# An antibody Fv against an anaerobic benzoate catabolism regulator

Picture an arginine projecting from the middle of a helix, with two more arginines and a tyrosine nearby. It belongs to our target, an anaerobic benzoate catabolism transcriptional regulator from Bacteroidota.

Here is the target sequence: MNDILYRIGRRIVQIRTERGISQQDLAARCNFEKSNMSRIEYGRTNMTLVTLLTISRALGVKLRDLVDVE

And here is our starting antibody Fv: VH: QVQLQQSGPRLVRPSQTLSLTCAISGDSISKPLSYWSWIRQSPSRGLEWLGRTYWDGEWNNDYAVSVKSRITVNPDTSRNQFTLQLNSVTPEDTALYYCARVQLIFKGRGLEYSFYWGQGTLVTVSS VL: QSALTQPASVSGSPGQSITISCTGTSSDIGDLEGVNWYQQHPDKAPKVLLYEDSKRPSGVSSRFSGSKSGNTASLTISGLQAEDQADYHCSSRTDDDLPVFGGGTKLTVL

Computed backbone of the complex, before any changes:
């Protein structure tokens, strides 16, 4: 259970770092506090689909690109 | 092939700063999802994670609470290495020091880990 | 005092199975997450046997398996062999996603 949230968080880090986007920058784009983005990226928060969609748009990817993890 | 090669003095006097270097070959220190750590081992405390540095669009550091006031881990991108500085050492800091890398890699949908260790450096803190 | 408690030693005979436990000892640990297991022979760096509770890196024997429930993780070694005699360490992530290690377990193969 915890694994899926962690893997989604690692995928977010993978994509944003490939695009040169810091955690602070991504948080700002999403209007999140940096601490909340950190919890998302480490799978400590069971985020909503709307939250994931917000992140995908801030990264310039599709929602499925964030959730296609085992 | 990724390799971690450690260097630094083996004897440090109390109250001085312990400084070690970990040189990286075969990949970049700036690789995302790579966590570059210092870990030490002593008979009395076993393995002890000290701290790490990593790149995720900016350089980040995390330090163990037990050493947070005395430790600095610095990346050096131009030399592709990272360093440990531990200030104000005492004999209790005598240990075998390792640098290590944990690399997370997506293979398709699966997340895999690769682990790399330096050769270890025994540092004695004594007068 | 280690954040994770392991038995100081365990022993077994060739061909048997043994289990080494790893249990969180403080409220700061909570449920264990991202448990790794390391094997360490004398004068050598630790080698990863399992990561993320139960996953084996390439090249690690299927005789090594892992499980986790709440604040306790277990490493099981089946078909015990002489070369399994070593120290075994567990690690977990804290709530702040920082690694902590157990005190280590010495396995003796009789």
């Amino acid at each position: 259970m915890n694994d899926i949230l962690y893997r989604i968080g690692r995928r977010i880090v993978q994509i944003r770092t490939e695009r040169g986007i810091s955690q602070q920058d991504l948080a700002a784009r999403c209007n999140f506090e940096k601490s909340n983005m950190s919890r998302i990226e480490y799978g400590r928060t069971n985020m909503t689909l709307v939250t994931l969609l917000t992140i995908s748009r801030a990264l310039g990817v599709k929602l499925r690109d964030l959730v296609d993890v085992e | 092939q990724v390799q971690l090669q450690q260097s630094g003095p083996r004897l440090v006097r109390p109250s001085q700063t312990l400084s070690l270097t970990c040189a990286i070959s075969g990949d970049s220190i700036s690789k995302p999802l790579s966590y570059w750590s210092w870990i030490r081992q002593s008979p009395s405390r076993g393995l002890e994670w000290l701290g790490r540095t990593y790149w995720d669009g900016e350089w980040n550091n995390d330090y163990a609470v037990s050493v947070k006031s005395r430790i600095t881990v610095n990346p050096d991108t131009s030399r592709n290495q990272f360093t440990l500085q531990l200030n104000s050492v005492t004999p209790e800091d005598t240990a075998l020091y390792y640098c290590a890398r944990v690399q997370l890699i997506f293979k398709g949908r699966g997340l895999e880990y690769s682990f790399y260790w330096g050769q270890g450096t025994l540092v004695t803190v004594s007068s | 005092q280690s954040a994770l408690t392991q038995p100081a030693s365990v022993s077994g005979s060739p061909g048997q199975s043994i289990t080494i436990s790893c249990t969180g000892t403080s409220s700061d640990i909570g449920d264990l997450e991202g448990v790794n297991w390391y094997q360490q022979h004398p004068d050598k760096a630790p080698k990863v046997l399992l990561y993320e509770d139960s996953k084996r890196p390439s090249g690690v024997s299927s005789r090594f398996s892992g499980s986790k429930s709440g604040n306790t993780a277990s490493l099981t070694i089946s078909g015990l062999q002489a070369e399994d005699q070593a120290d075994y360490h567990c690690s977990s992530r804290t709530d702040d996603d920082l690694p902590v290690f157990g005190g280590g377990t010495k396995l003796t193969v009789l």

Every structure and outcome I describe comes from a model, and none from an experiment. Numbering runs sequentially along each chain, and VH or VL marks the antibody's residues. Each step mutates the incumbent, the best design so far, and is judged against it. Mutations carry forward only when I say so.

## The heavy-chain loops

We begin with VH L104E, in CDR-H3. The starting design has no reliable pose, so we cannot say what the leucine touches. The mutant is predicted to bind far better and becomes the incumbent. VH Glu104 forms a salt bridge with target Arg10, probably giving that charge a partner that leucine cannot supply.

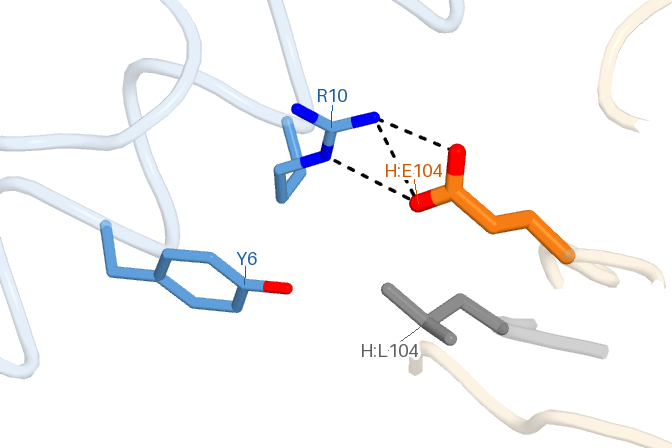
VH L104E near target Tyr6 and Arg10, with the old side chain gray, the new one orange and target residues blue. In every panel, a dashed line is a polar contact in that particular model; only those that persist from model to model count as bonds in the text.

Further along the loop comes VH R109K. The arginine lies against target Asp68, Val69 and Glu70, pairs with Asp68, and hydrogen-bonds through its backbone to target Arg7. Predicted affinity hardly moves. Lysine holds only Asp68, so preserving that salt bridge may be enough.

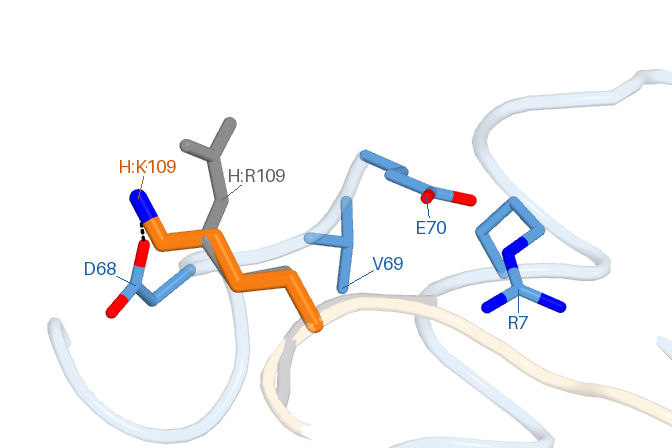
VH R109K with target Arg7, Asp68, Val69 and Glu70.

In CDR-H1, VH L33H replaces a leucine resting on target Thr17. The modelled interaction gets far weaker, and the antibody can no longer be placed reliably. Perhaps a polar ring fits poorly where an aliphatic side chain meets the helix.

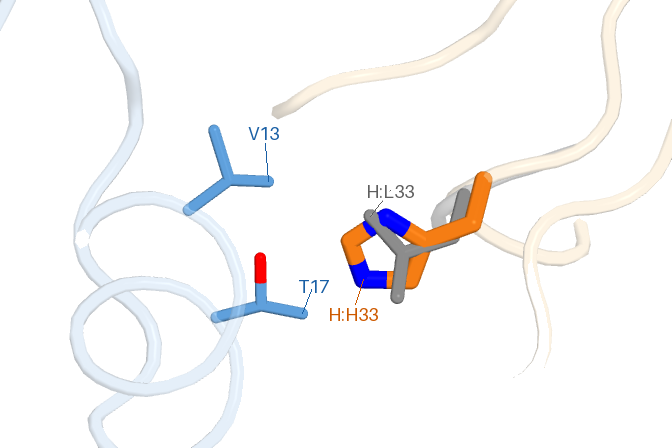
VH L33H beside target Val13 and Thr17.

Now take VH R52S + R109K. VH Arg52, in CDR-H2, only grazes target Tyr42, while VH Arg109 holds the target's acidic tail. This pair is predicted to bind far worse, with no dependable pose. The lysine alone is tolerated, which implicates the serine or the combination, though that faint contact does not explain why.

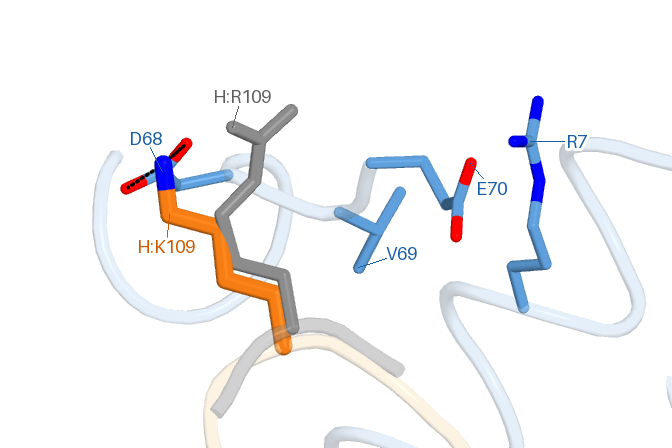
VH R109K, from this pair, with target Arg7, Asp68, Val69 and Glu70.

VH P32L changes a CDR-H1 proline that also leans on target Thr17. We get lower predicted affinity. Leucine finds no lasting contact, and other loops lose contacts with target Tyr6, Arg7 and Ser22. The rigid proline may help set how the antibody sits.

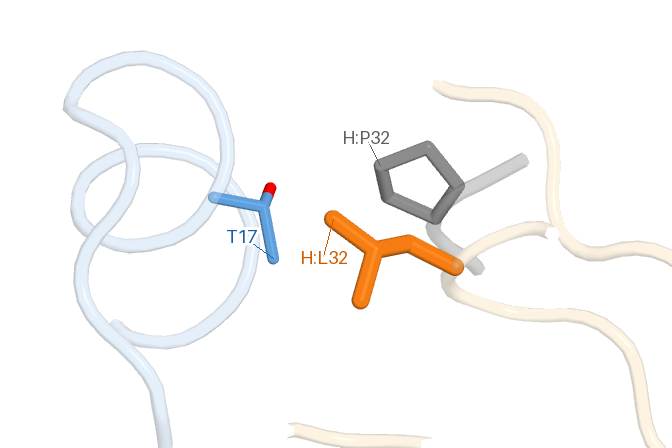
VH P32L next to target Thr17.

Back in CDR-H3, VH L111G replaces a leucine lying against target Arg10. It is predicted to diminish binding sharply, and the pose becomes uncertain. Glycine presumably removes packing around the arginine and may loosen the loop.

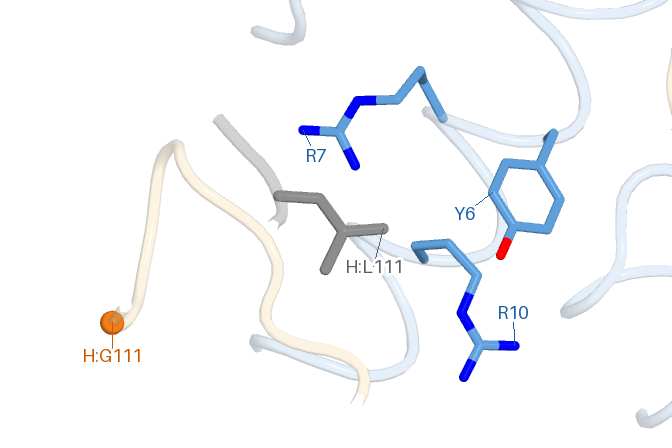
VH L111G, laid onto the incumbent's pose, with target Tyr6, Arg7 and Arg10.

VH D56Q + L111D changes that leucine along with a CDR-H2 aspartate, which pairs with target Arg16, touches Ser22 and hydrogen-bonds to the Gln23 backbone. The result is expected to be a far weaker binder, and no clear pose emerges. The lost charge, the lost hydrophobic packing or both could be responsible.

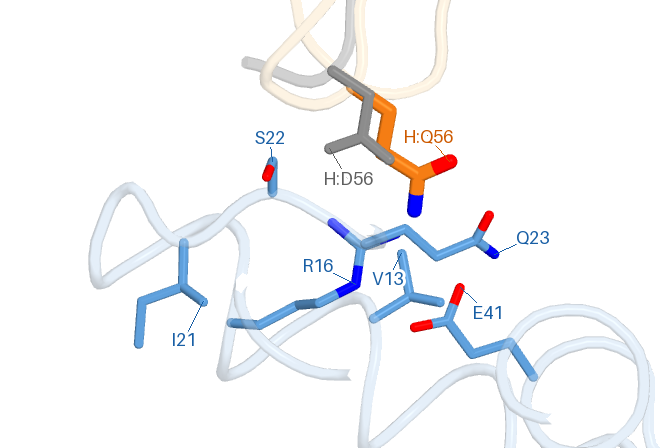
VH D56Q, laid onto the incumbent's pose, near target Arg16, Ser22 and Gln23.

## Around target Tyr6, Tyr42 and Arg44

Over in CDR-L1, VL E33D shortens a glutamate that just brushes target Arg44. Predicted binding is about the same. Aspartate makes a salt bridge with that arginine, a reminder that a new contact need not bring a net gain.

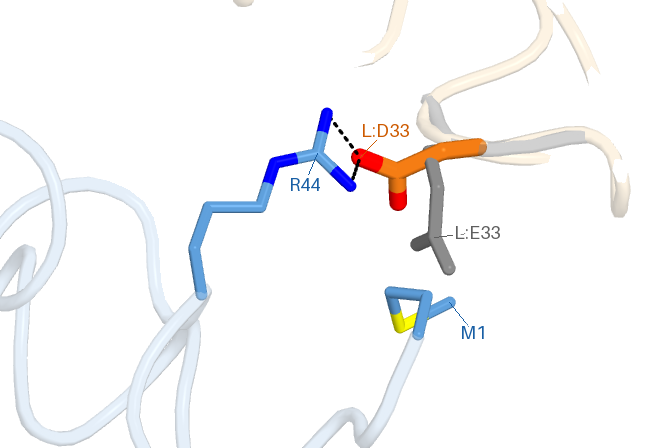
VL E33D with target Met1 and Arg44.

Our next step, VH R52Y + Y113L, replaces the arginine grazing target Tyr42 and a CDR-H3 tyrosine hydrogen-bonded to target Tyr6. The modelled interaction is essentially unchanged in strength. Neither new residue keeps steady contact, and contacts elsewhere with target Arg7, Arg10 and Arg44 slip away. The contacts do not explain this tolerance.

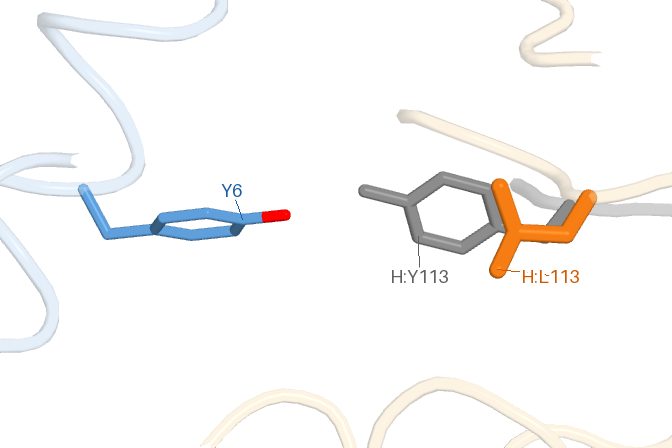
VH Y113L beside target Tyr6.

## The helix from target Tyr6 to Thr17

VH F106W enlarges a CDR-H3 ring that sits on target Arg10 and Gln14. This mutation is predicted to boost binding, and we carry it forward. Tryptophan also reaches target Arg11 and Val69, so its broader surface probably bridges helix and tail. Meanwhile VH Leu33 gains target Val13 and Gln14, and VH Tyr35 hydrogen-bonds to target Arg10, although links to target Lys34 and Arg7 disappear.

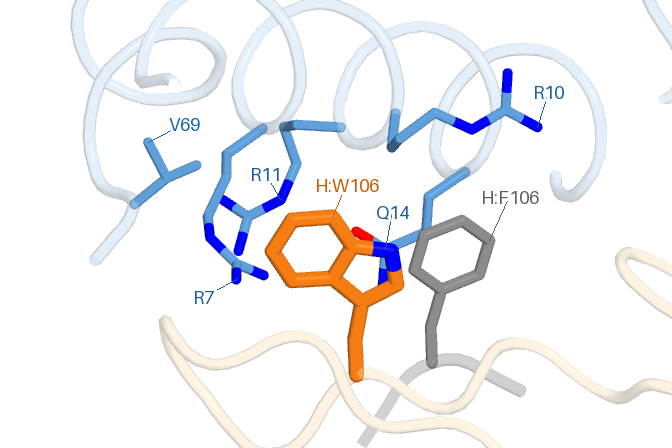
VH F106W among target Arg7, Arg10, Arg11, Gln14 and Val69.

VH Y113K + VL G34L involves both chains. The tyrosine hydrogen-bonds to target Tyr6, and the CDR-L1 glycine has no regular partner. Predicted affinity is higher, making this our new incumbent. Lysine keeps the hydrogen bond, leucine settles against the same target ring, and VL Arg93 shifts from it to target Tyr42 and Arg44. Added packing is a plausible reason, but neither mutation is tested alone.

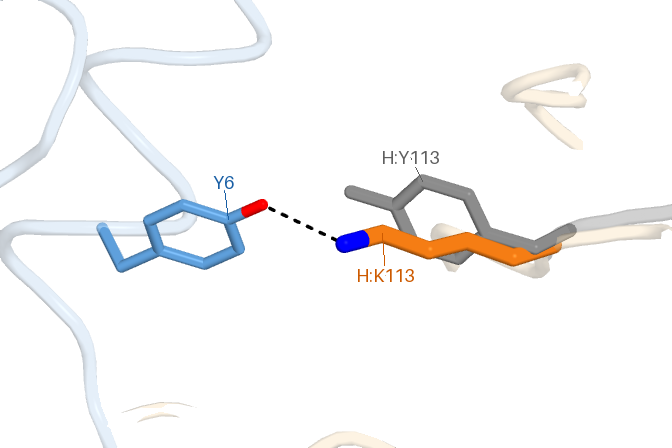
VH Y113K beside target Tyr6.

With VH W106F, phenylalanine replaces the tryptophan spanning target Arg10, Arg11, Gln14 and Val69. The modelled interaction gets weaker. The smaller ring lets go of Arg11 and Val69, supporting the idea that aromatic reach matters here.

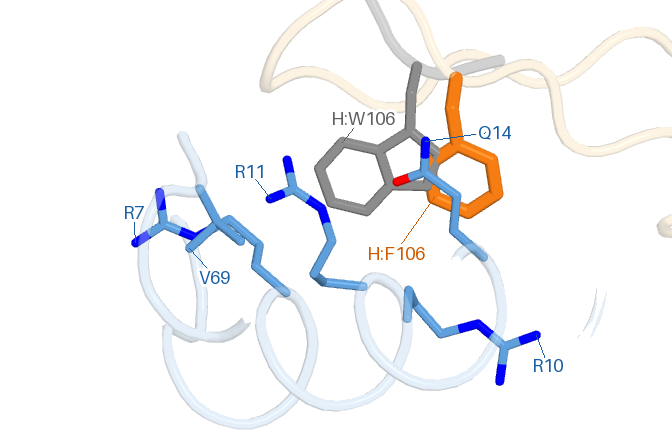
VH W106F among target Arg7, Arg10, Arg11, Gln14 and Val69.

In CDR-H1, VH L33K + Y35V changes the leucine on target Val13 and Gln14 and the tyrosine bonded to target Arg10. Predicted affinity is far lower. Lysine retains only Gln14, valine makes no stable contact, and CDR-H2 loses contacts with target Ser22 and Tyr42. Lost hydrophobic packing and the missing hydrogen bond may both contribute.

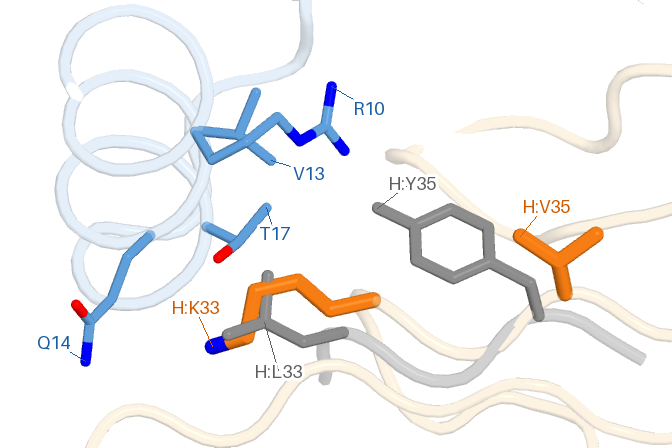
VH L33K + Y35V with target Arg10, Val13, Gln14 and Thr17.

VL L34V + D95A alters the leucine on target Tyr6 and a CDR-L3 aspartate that scarcely reaches target Arg44. This variant is predicted to bind worse. Both contacts persist, and a few appear elsewhere, while VL Arg93 trades packing against target Arg44 for Tyr42. I cannot assign the decline to either mutation.

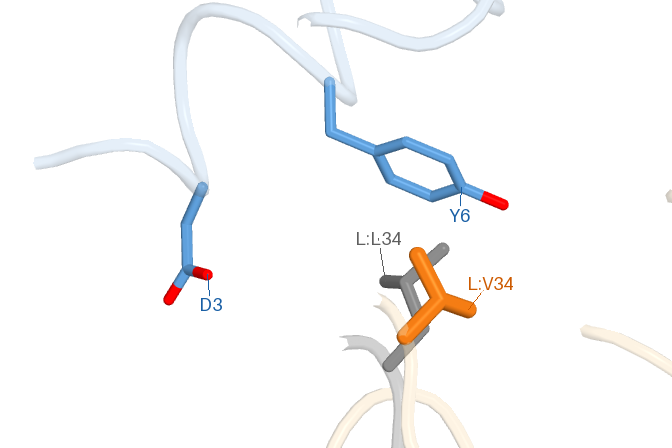
VL L34V near target Asp3 and Tyr6.

VH Y35D changes only the tyrosine that hydrogen-bonds to target Arg10. The mutant is expected to be a weaker binder. Aspartate finds no steady partner, and VH Arg52 loses the hydrogen bond it now makes to target Tyr42. Despite its complementary charge, aspartate is probably too short to reach the arginine.

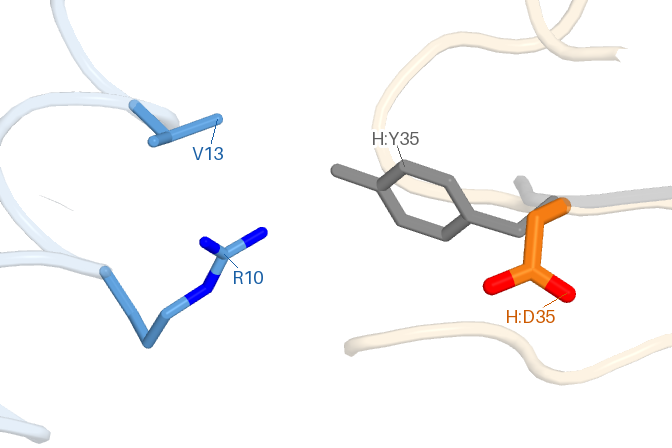
VH Y35D near target Arg10 and Val13.

## From target Arg10 across to Tyr42 and Arg44

VH R52N replaces that arginine bonded to target Tyr42. Predicted affinity stays about level. Asparagine has no persistent contact, suggesting that this hydrogen bond contributes little.

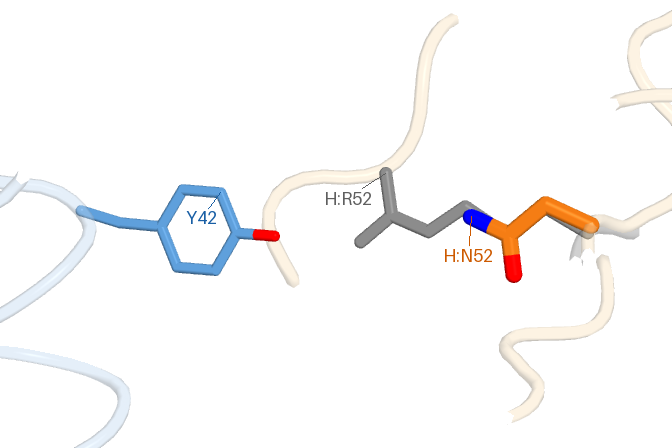
VH R52N beside target Tyr42.

With VH E104V, we exchange the glutamate paired with target Arg10. The design is predicted to bind far worse and has no trustworthy pose. Valine, like the original leucine, cannot form a salt bridge, so that bridge likely anchors the loop.

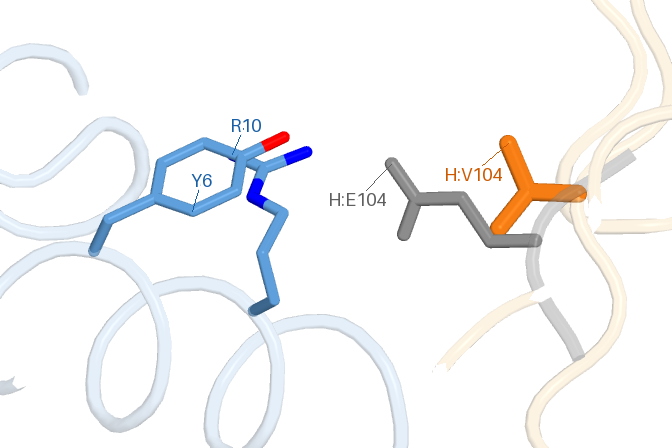
VH E104V near target Tyr6 and Arg10.

VH W106F + VL D97K changes the tryptophan spanning helix and tail, and a CDR-L3 aspartate that touches target Tyr42 and pairs with target Arg44. The modelled interaction gets much weaker. Phenylalanine keeps the tryptophan's partners this time, while lysine retains Tyr42 but loses the salt bridge. VH W106F alone costs less, so placing a positive charge near target Arg44 probably adds to the damage.

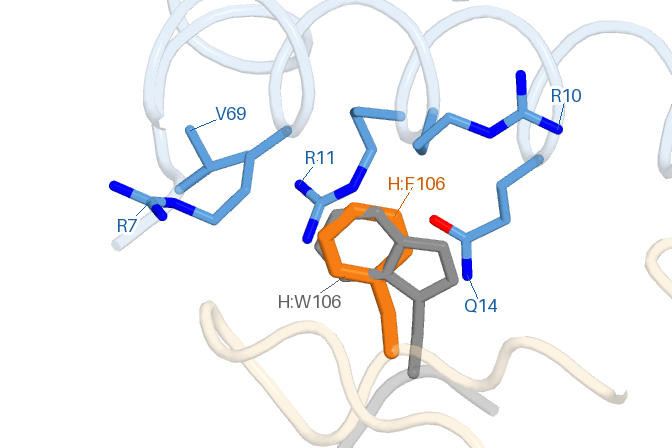
VH W106F, from this pair, with target Arg7, Arg10, Arg11, Gln14 and Val69.

## The interface as a whole

The best design carries VH L104E + F106W + Y113K and VL G34L. It has a confidently modelled interface and is predicted to bind far better than the start.

Its sequence is: VH: QVQLQQSGPRLVRPSQTLSLTCAISGDSISKPLSYWSWIRQSPSRGLEWLGRTYWDGEWNNDYAVSVKSRITVNPDTSRNQFTLQLNSVTPEDTALYYCARVQEIWKGRGLEKSFYWGQGTLVTVSS VL: QSALTQPASVSGSPGQSITISCTGTSSDIGDLELVNWYQQHPDKAPKVLLYEDSKRPSGVSSRFSGSKSGNTASLTISGLQAEDQADYHCSSRTDDDLPVFGGGTKLTVL

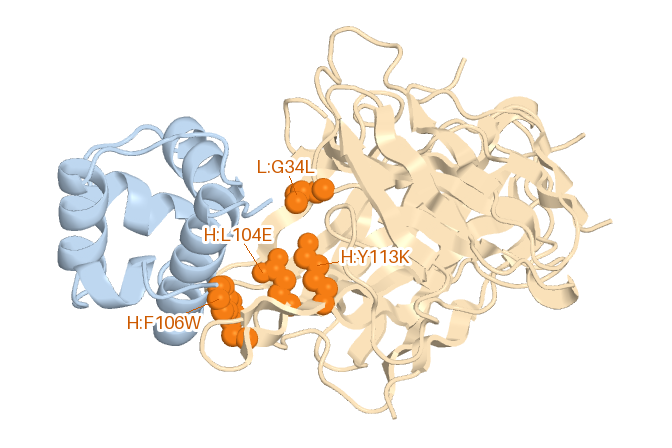
The whole final complex, with the target pale blue, the antibody pale orange and side chains that differ from the start as orange spheres.

So what does this target want? The predictions favor surrounding target Arg10 with complementary chemistry: a negative charge from VH Glu104, a hydrogen bond from the long VH Tyr35, hydrophobic packing from VH Leu111, and a broad aromatic ring from VH Trp106. Further along the helix, they favor the nonpolar VH Pro32 and Leu33. At target Tyr6, they favor VH Lys113 and VL Leu34 taken together.

Around that center, the modelled charges pair up. VL Asp97 meets target Arg44, VH Asp56 meets target Arg16, and either arginine or lysine at VH 109 meets target Asp68. The evidence for both antibody aspartates comes only from double mutations. There is some freedom at VL 33, where either acid serves, and at VH 52, although the variant with serine there fares poorly.

The predictions argue against hydrophobic residues at VH 104, a smaller ring at VH 106, short side chains at VH 35, polar replacements at VH 33, giving up VH Pro32 or Leu111, and a positive charge at VL 97. Above all, they favor giving target Arg10 an acid that can reach it, with close packing around it.